# Minibinder mutations against a phage T4 protein

The target is the uncharacterized 17.1 kDa protein in the Gp30-rIII intergenic region of Enterobacteria phage T4.

Target sequence: MSELEIRSNFRWPSCALSNFAQWPFVMDGIQFGGLEGFLQGCKVKNVEQQRRIFGLSGLAAQQAGRSYARAQDRGTLFWLGVPFSRYSPAWKELYTNAYFEAAIQNKGFRDALQASKGKVLKHSIASGLTKDDTILTEAEFIDVLNLLRDSL

Starting minibinder, the first reference: NRQERFRRRIRKATRELGELIAEFGEASAKGLTRDETLKYVFRIRTYISKIRFLKFLLQEQIEADEAAAA

All structures and binding changes here are computed predictions, and none has been checked by measurement.

1. What R52Y produces is much weaker predicted binding. On binder helix 2, R52 forms a salt bridge with target E101 and rests against I104. Tyrosine keeps the I104 contact but has no positive charge, so the lost bridge is the probable cause. The reference keeps R52.

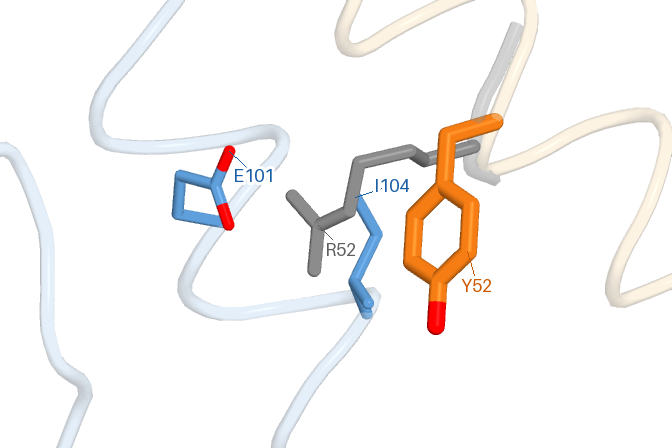
R52Y beside target E101 and I104, with the old side chain gray, the new one orange and target residues blue. Dashes in these pictures mark polar contacts in a single prediction; a bond that most other predictions lack is treated as absent in the text.

2. In this model, R34Q+R43A appears to leave the binder better at binding the target. R34 lies against target V82 and P83, while glutamine keeps V82 and hydrogen-bonds to the P83 backbone. Alanine at 43 still touches target E93. The new bond may help, but the mutations are not tested separately. This mutant becomes the reference.

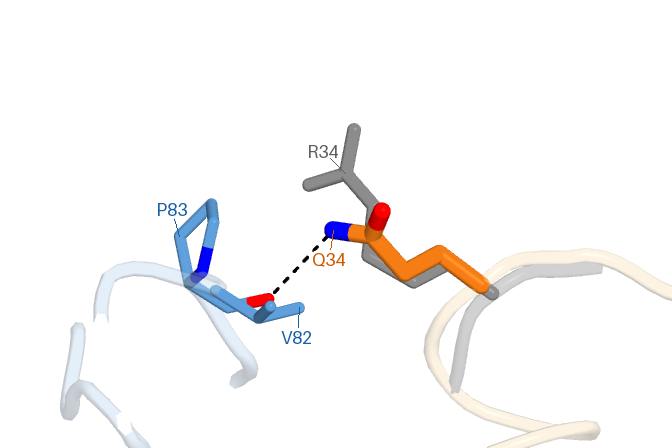
R34Q beside target V82 and P83.

3. The predicted effect of K39T is that binding gets neither stronger nor weaker. Threonine sits against target P89 and A90, as lysine does, and adds a hydrogen bond to the A90 backbone. Binder D35 loses contact with target F84, which may offset that bond. The reference is unchanged.

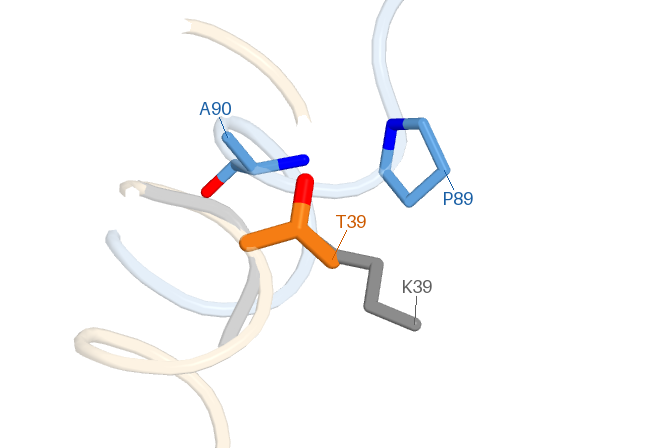
K39T with target P89 and A90.

4. K39V produces essentially unaltered predicted binding. Valine also covers target P89 and A90, with no charge or hydroxyl. Since lysine, threonine and valine perform alike, modest packing seems to be enough here. K39 stays.

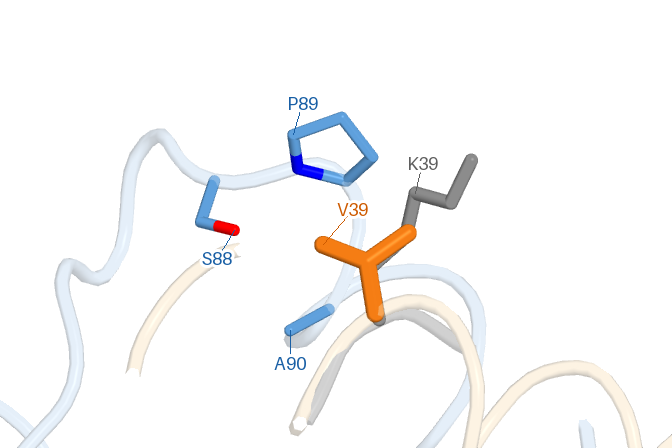
K39V near target S88, P89 and A90.

5. In this model, D35L leaves the binder far worse at binding. In the reference, D35 fits against target F84 and S88, which leucine only grazes. Binder Q34 also loses its bond to target P83, and binder K39 comes away from target P89 and A90. Leucine appears to unsettle this whole end of helix 2 and is not kept.

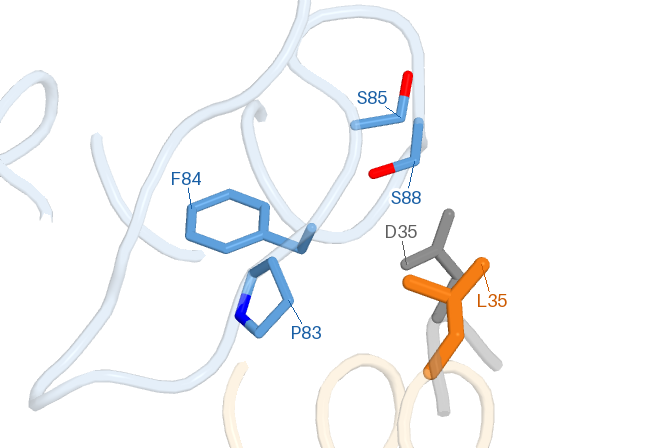
D35L with target P83, F84, S85 and S88.

6. The expected effect of Q34Y+F56Q is little change in binding. Tyrosine preserves both the contact with target V82 and the hydrogen bond to the P83 backbone, and glutamine takes the ring's place against target R110. Each new residue does roughly the old one's job, and the reference stands.

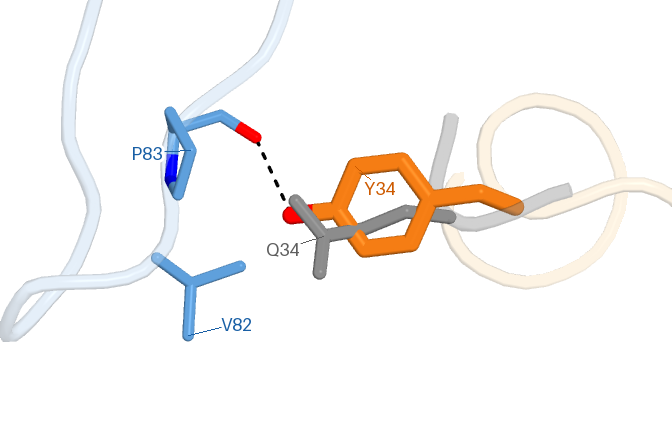
Q34Y next to target V82 and P83.

7. F42L produces a large drop in predicted binding. Binder F42 nestles among target W79, A90, E93 and L94, a largely hydrophobic patch suited to an aromatic ring. The smaller leucine plausibly fills it poorly, but the mutant cannot be placed reliably on the target, so its contacts are unknown. F42 is retained.

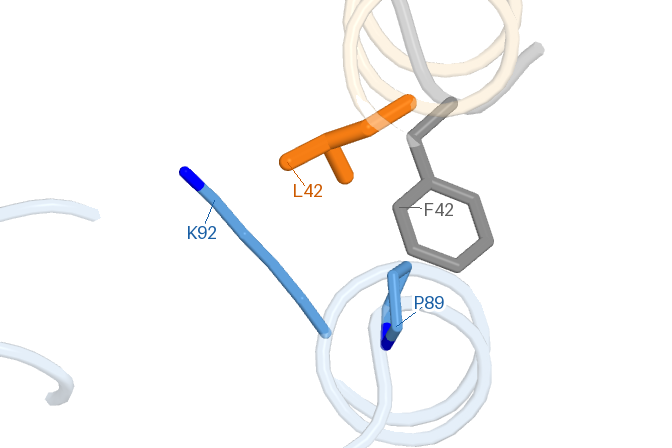
F42L with target P89 and K92, the old binder laid onto the new pose.

8. In this model, T46N leaves the binder no better or worse. T46 hydrogen-bonds to the backbone of target E93 and touches T96, N97 and F100. Asparagine gives up F100, but still meets T96 and N97 and makes its own bond to E93. Either small polar residue seems to serve, and the reference keeps threonine.

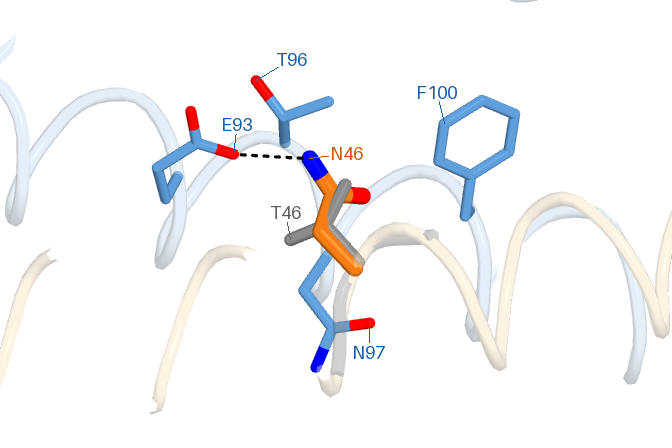
T46N among target E93, T96, N97 and F100.

9. The predicted effect of T46A is that binding gets weaker. Alanine retains only the contact with target N97, losing the E93 hydrogen bond and the packing against T96 and F100. Read alongside T46N, this suggests that reaching E93 and T96 matters more than reaching F100. The mutation is dropped.

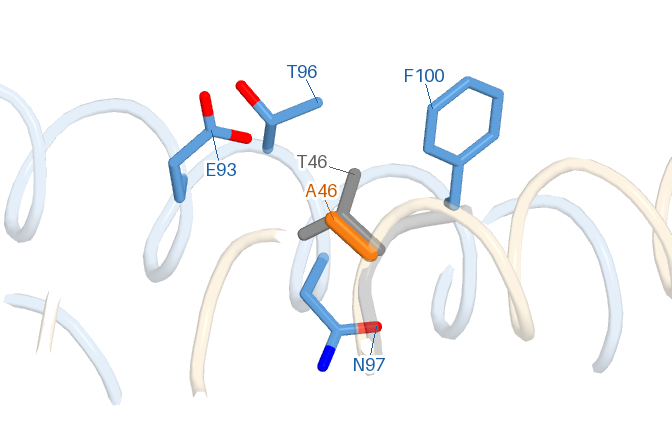
T46A among target E93, T96, N97 and F100.

10. What D35T+F56S produces is about the same predicted binding. Threonine only brushes target S88 and A90, serine loses target R110, and binder Q34 no longer bonds to target P83. The contacts do not explain why these losses cost so little. Neither mutation is carried forward.

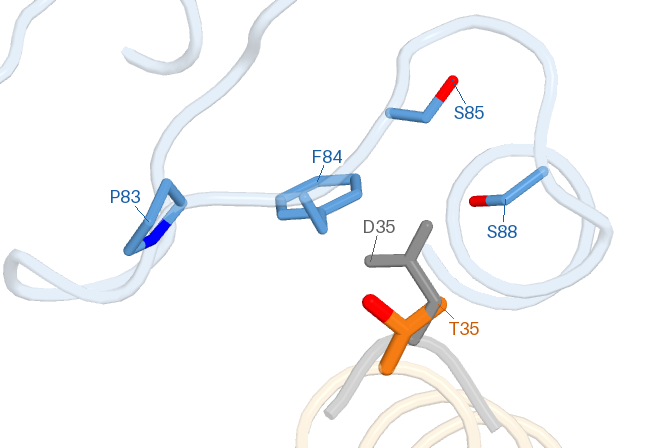
D35T with target P83, F84, S85 and S88.

11. In this model, R45F appears to make the binder worse at binding. R45 forms a salt bridge with D28 in a target loop, whereas phenylalanine makes only a glancing contact with target N97. As at binder position 52, an uncharged ring seems a poor substitute for an arginine facing an acid. R45 stays.

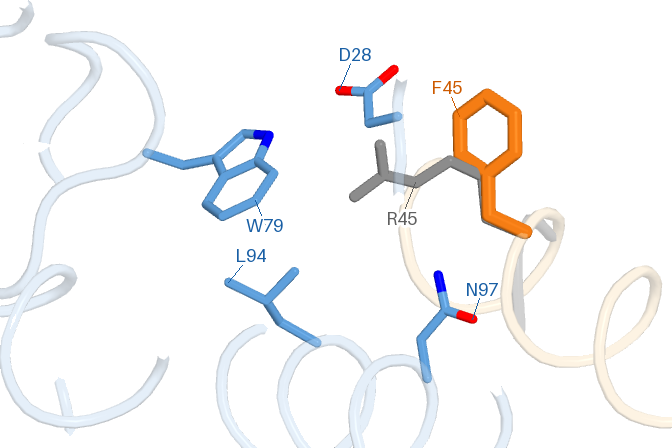
R45F with target D28, W79, L94 and N97.

12. The expected effect of A43G is that binding gets stronger. Alanine presses against target E93, which glycine hardly reaches. Meanwhile binder F42 gains contact with target F84, and binder S49 with target E101. Removing the methyl group may let the helix settle better, although both contacts also appear in mutants that do not improve. This mutant becomes the reference.

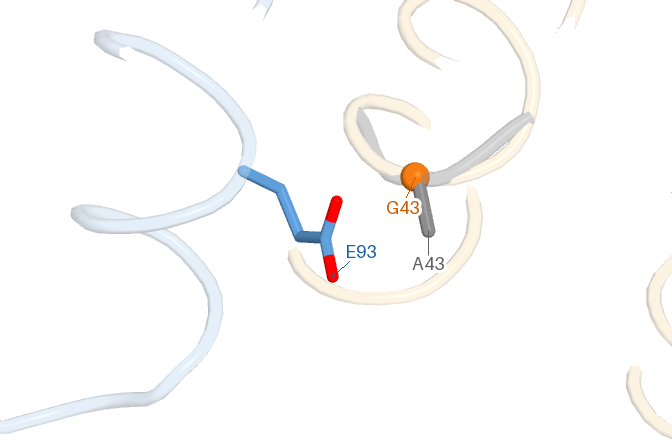
A43G opposite target E93.

13. Q34I+K50M produces no clear change in predicted binding. Isoleucine loses the hydrogen bond to target P83 and only skims V82 and P83, while methionine lies on target F100 as lysine does. Either the bond is dispensable or methionine compensates, and the pair cannot distinguish these readings. The reference stands.

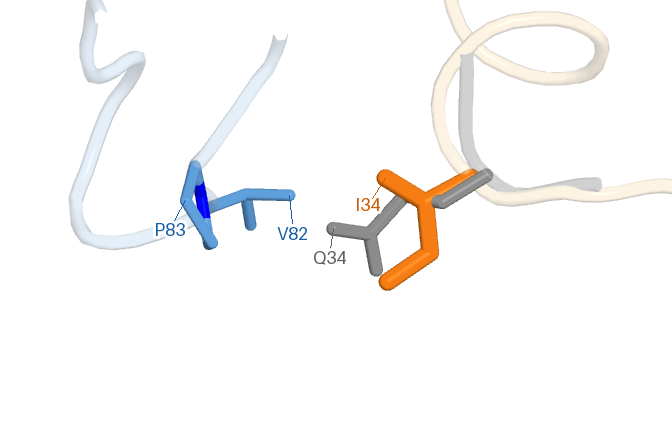
Q34I beside target V82 and P83.

14. In this model, D35L, now made alongside G43, leaves the binder far worse at binding. Here D35 touches target F84 and S88 and hydrogen-bonds to the S85 backbone. Leucine keeps only F84, and binder Q34 again loses its bond to target P83. The repeated result suggests that this partly polar site disfavors a bulky hydrophobic side chain. D35 stays.

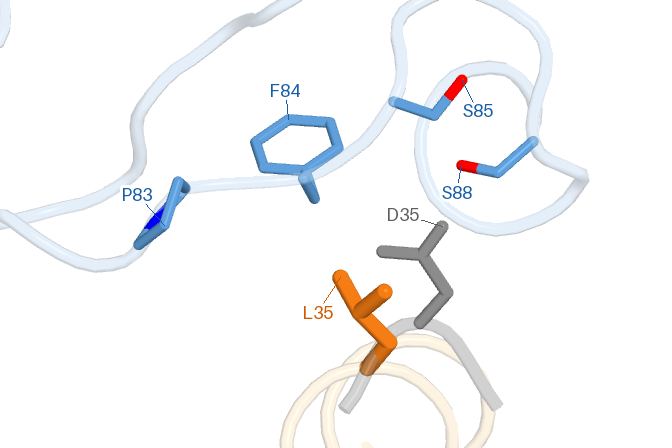
D35L near target P83, F84, S85 and S88.

15. The predicted effect of R2K+K50L is that binding gets weaker. On helix 1, R2 sits near the similarly charged target K117, and its replacement has no stable contact. Leucine at 50 still meets target F100, though binder S49 stops packing against target E101. These small shifts do not clearly explain the loss or single out either mutation. Both are dropped.

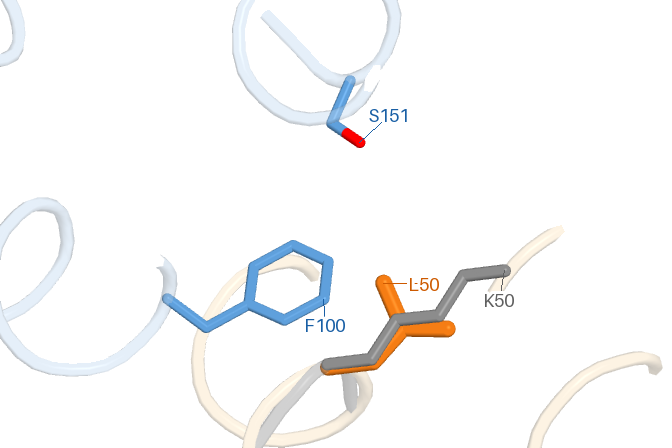
K50L with target F100 and S151.

16. What F56V produces is tighter predicted binding. Valine keeps the contact with target R110, and nearby binder F53 shifts from target L152 to L148. A compact hydrophobic side chain may fit better than the ring. The F53 shift alone is unlikely to be the reason, since Q34Y+F56Q shows it without a gain. This mutant becomes the reference.

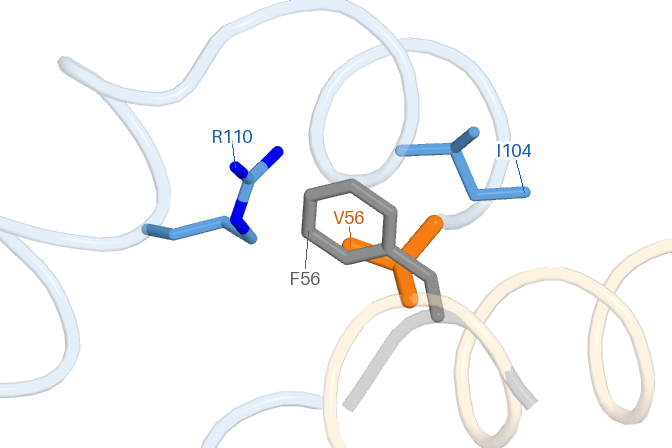
F56V beside target I104 and R110.

17. In this model, R9K leaves binding about where it was. From helix 1, R9 hydrogen-bonds to the backbone of target S151, while lysine reaches the backbones of D150, S151 and L152. Extra bonds may be worth little at a chain end, which is often mobile and solvated. The reference keeps R9.

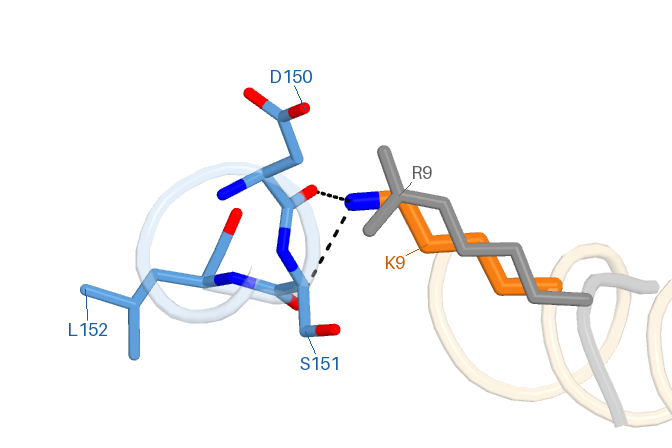
R9K with target D150, S151 and L152.

18. The expected effect of R5M+D35E is that binding holds steady. Neither residue at binder position 5 has a lasting target contact. Glutamate at 35 keeps target F84 and the bond to the S85 backbone, while packing against S85 instead of S88. The longer acid appears to fill the same role, and the reference is unchanged.

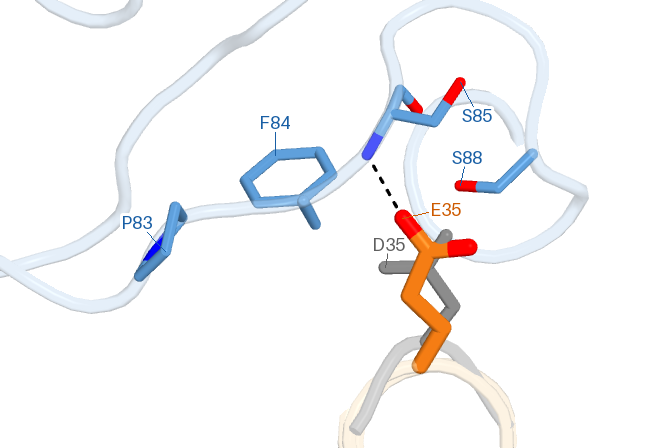
D35E with target P83, F84, S85 and S88.

19. R5Y produces much the same predicted binding. Arginine has no consistent contact with the target, and tyrosine only grazes target D150 and S151. Binder position 5 seems too peripheral to matter much, and the mutation is not kept.

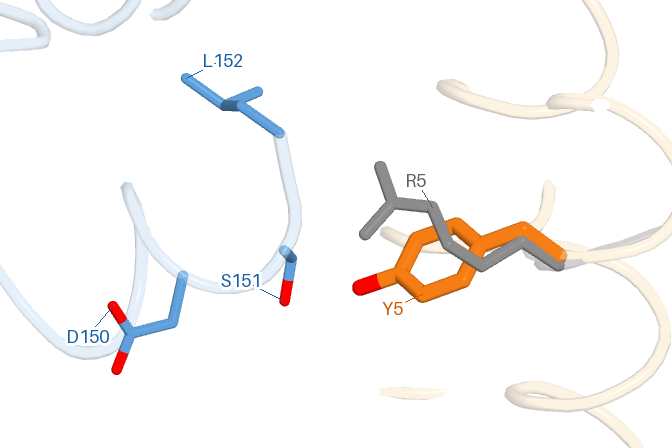
R5Y near target D150, S151 and L152.

The best design overall is mutant 16, which differs from the start by R34Q+R43G+F56V. It is predicted to bind far better than the start, and its interface is modelled with confidence.

Final sequence: NRQERFRRRIRKATRELGELIAEFGEASAKGLTQDETLKYVFGIRTYISKIRFLKVLLQEQIEADEAAAA

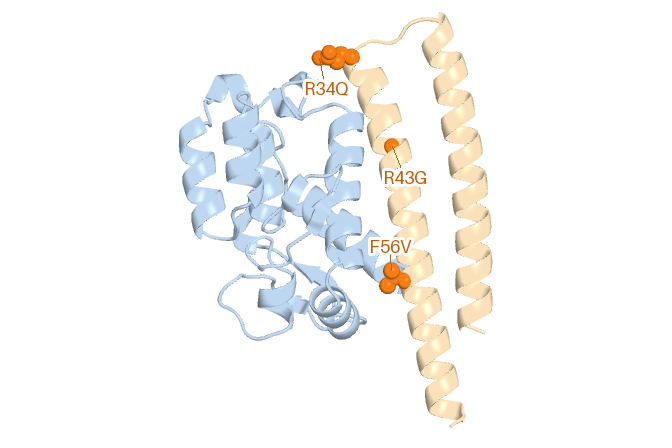
The final complex, with the target pale blue, the binder pale orange and side chains that differ from the start as orange spheres.

The predictions favor a binder that lays helix 2 along the target, combining aromatic packing with salt bridges. Binder F42 fills the patch around target W79, F84 and L94, while binder R45 and R52 pair with target D28 and E101. Binder F53 packs broadly around target F100 and I104, binder S49 bonds to target N97 and E101, and binder E60 pairs with target R110, though no mutant tests these positions.

Elsewhere on the binder, the predictions favor a polar residue at 35, such as an acid that reaches the target S85 backbone, and a small hydrogen-bonding residue at 46. Glycine does best at 43 and valine at 56. Positions 5, 9, 34 and 39 appear tolerant, and extra hydrogen bonds from 9 or 39 bring no clear gain. The changes to avoid, for predicted binding, are leucine at 35 or 42, alanine at 46, and aromatic rings in place of the arginines at 45 and 52.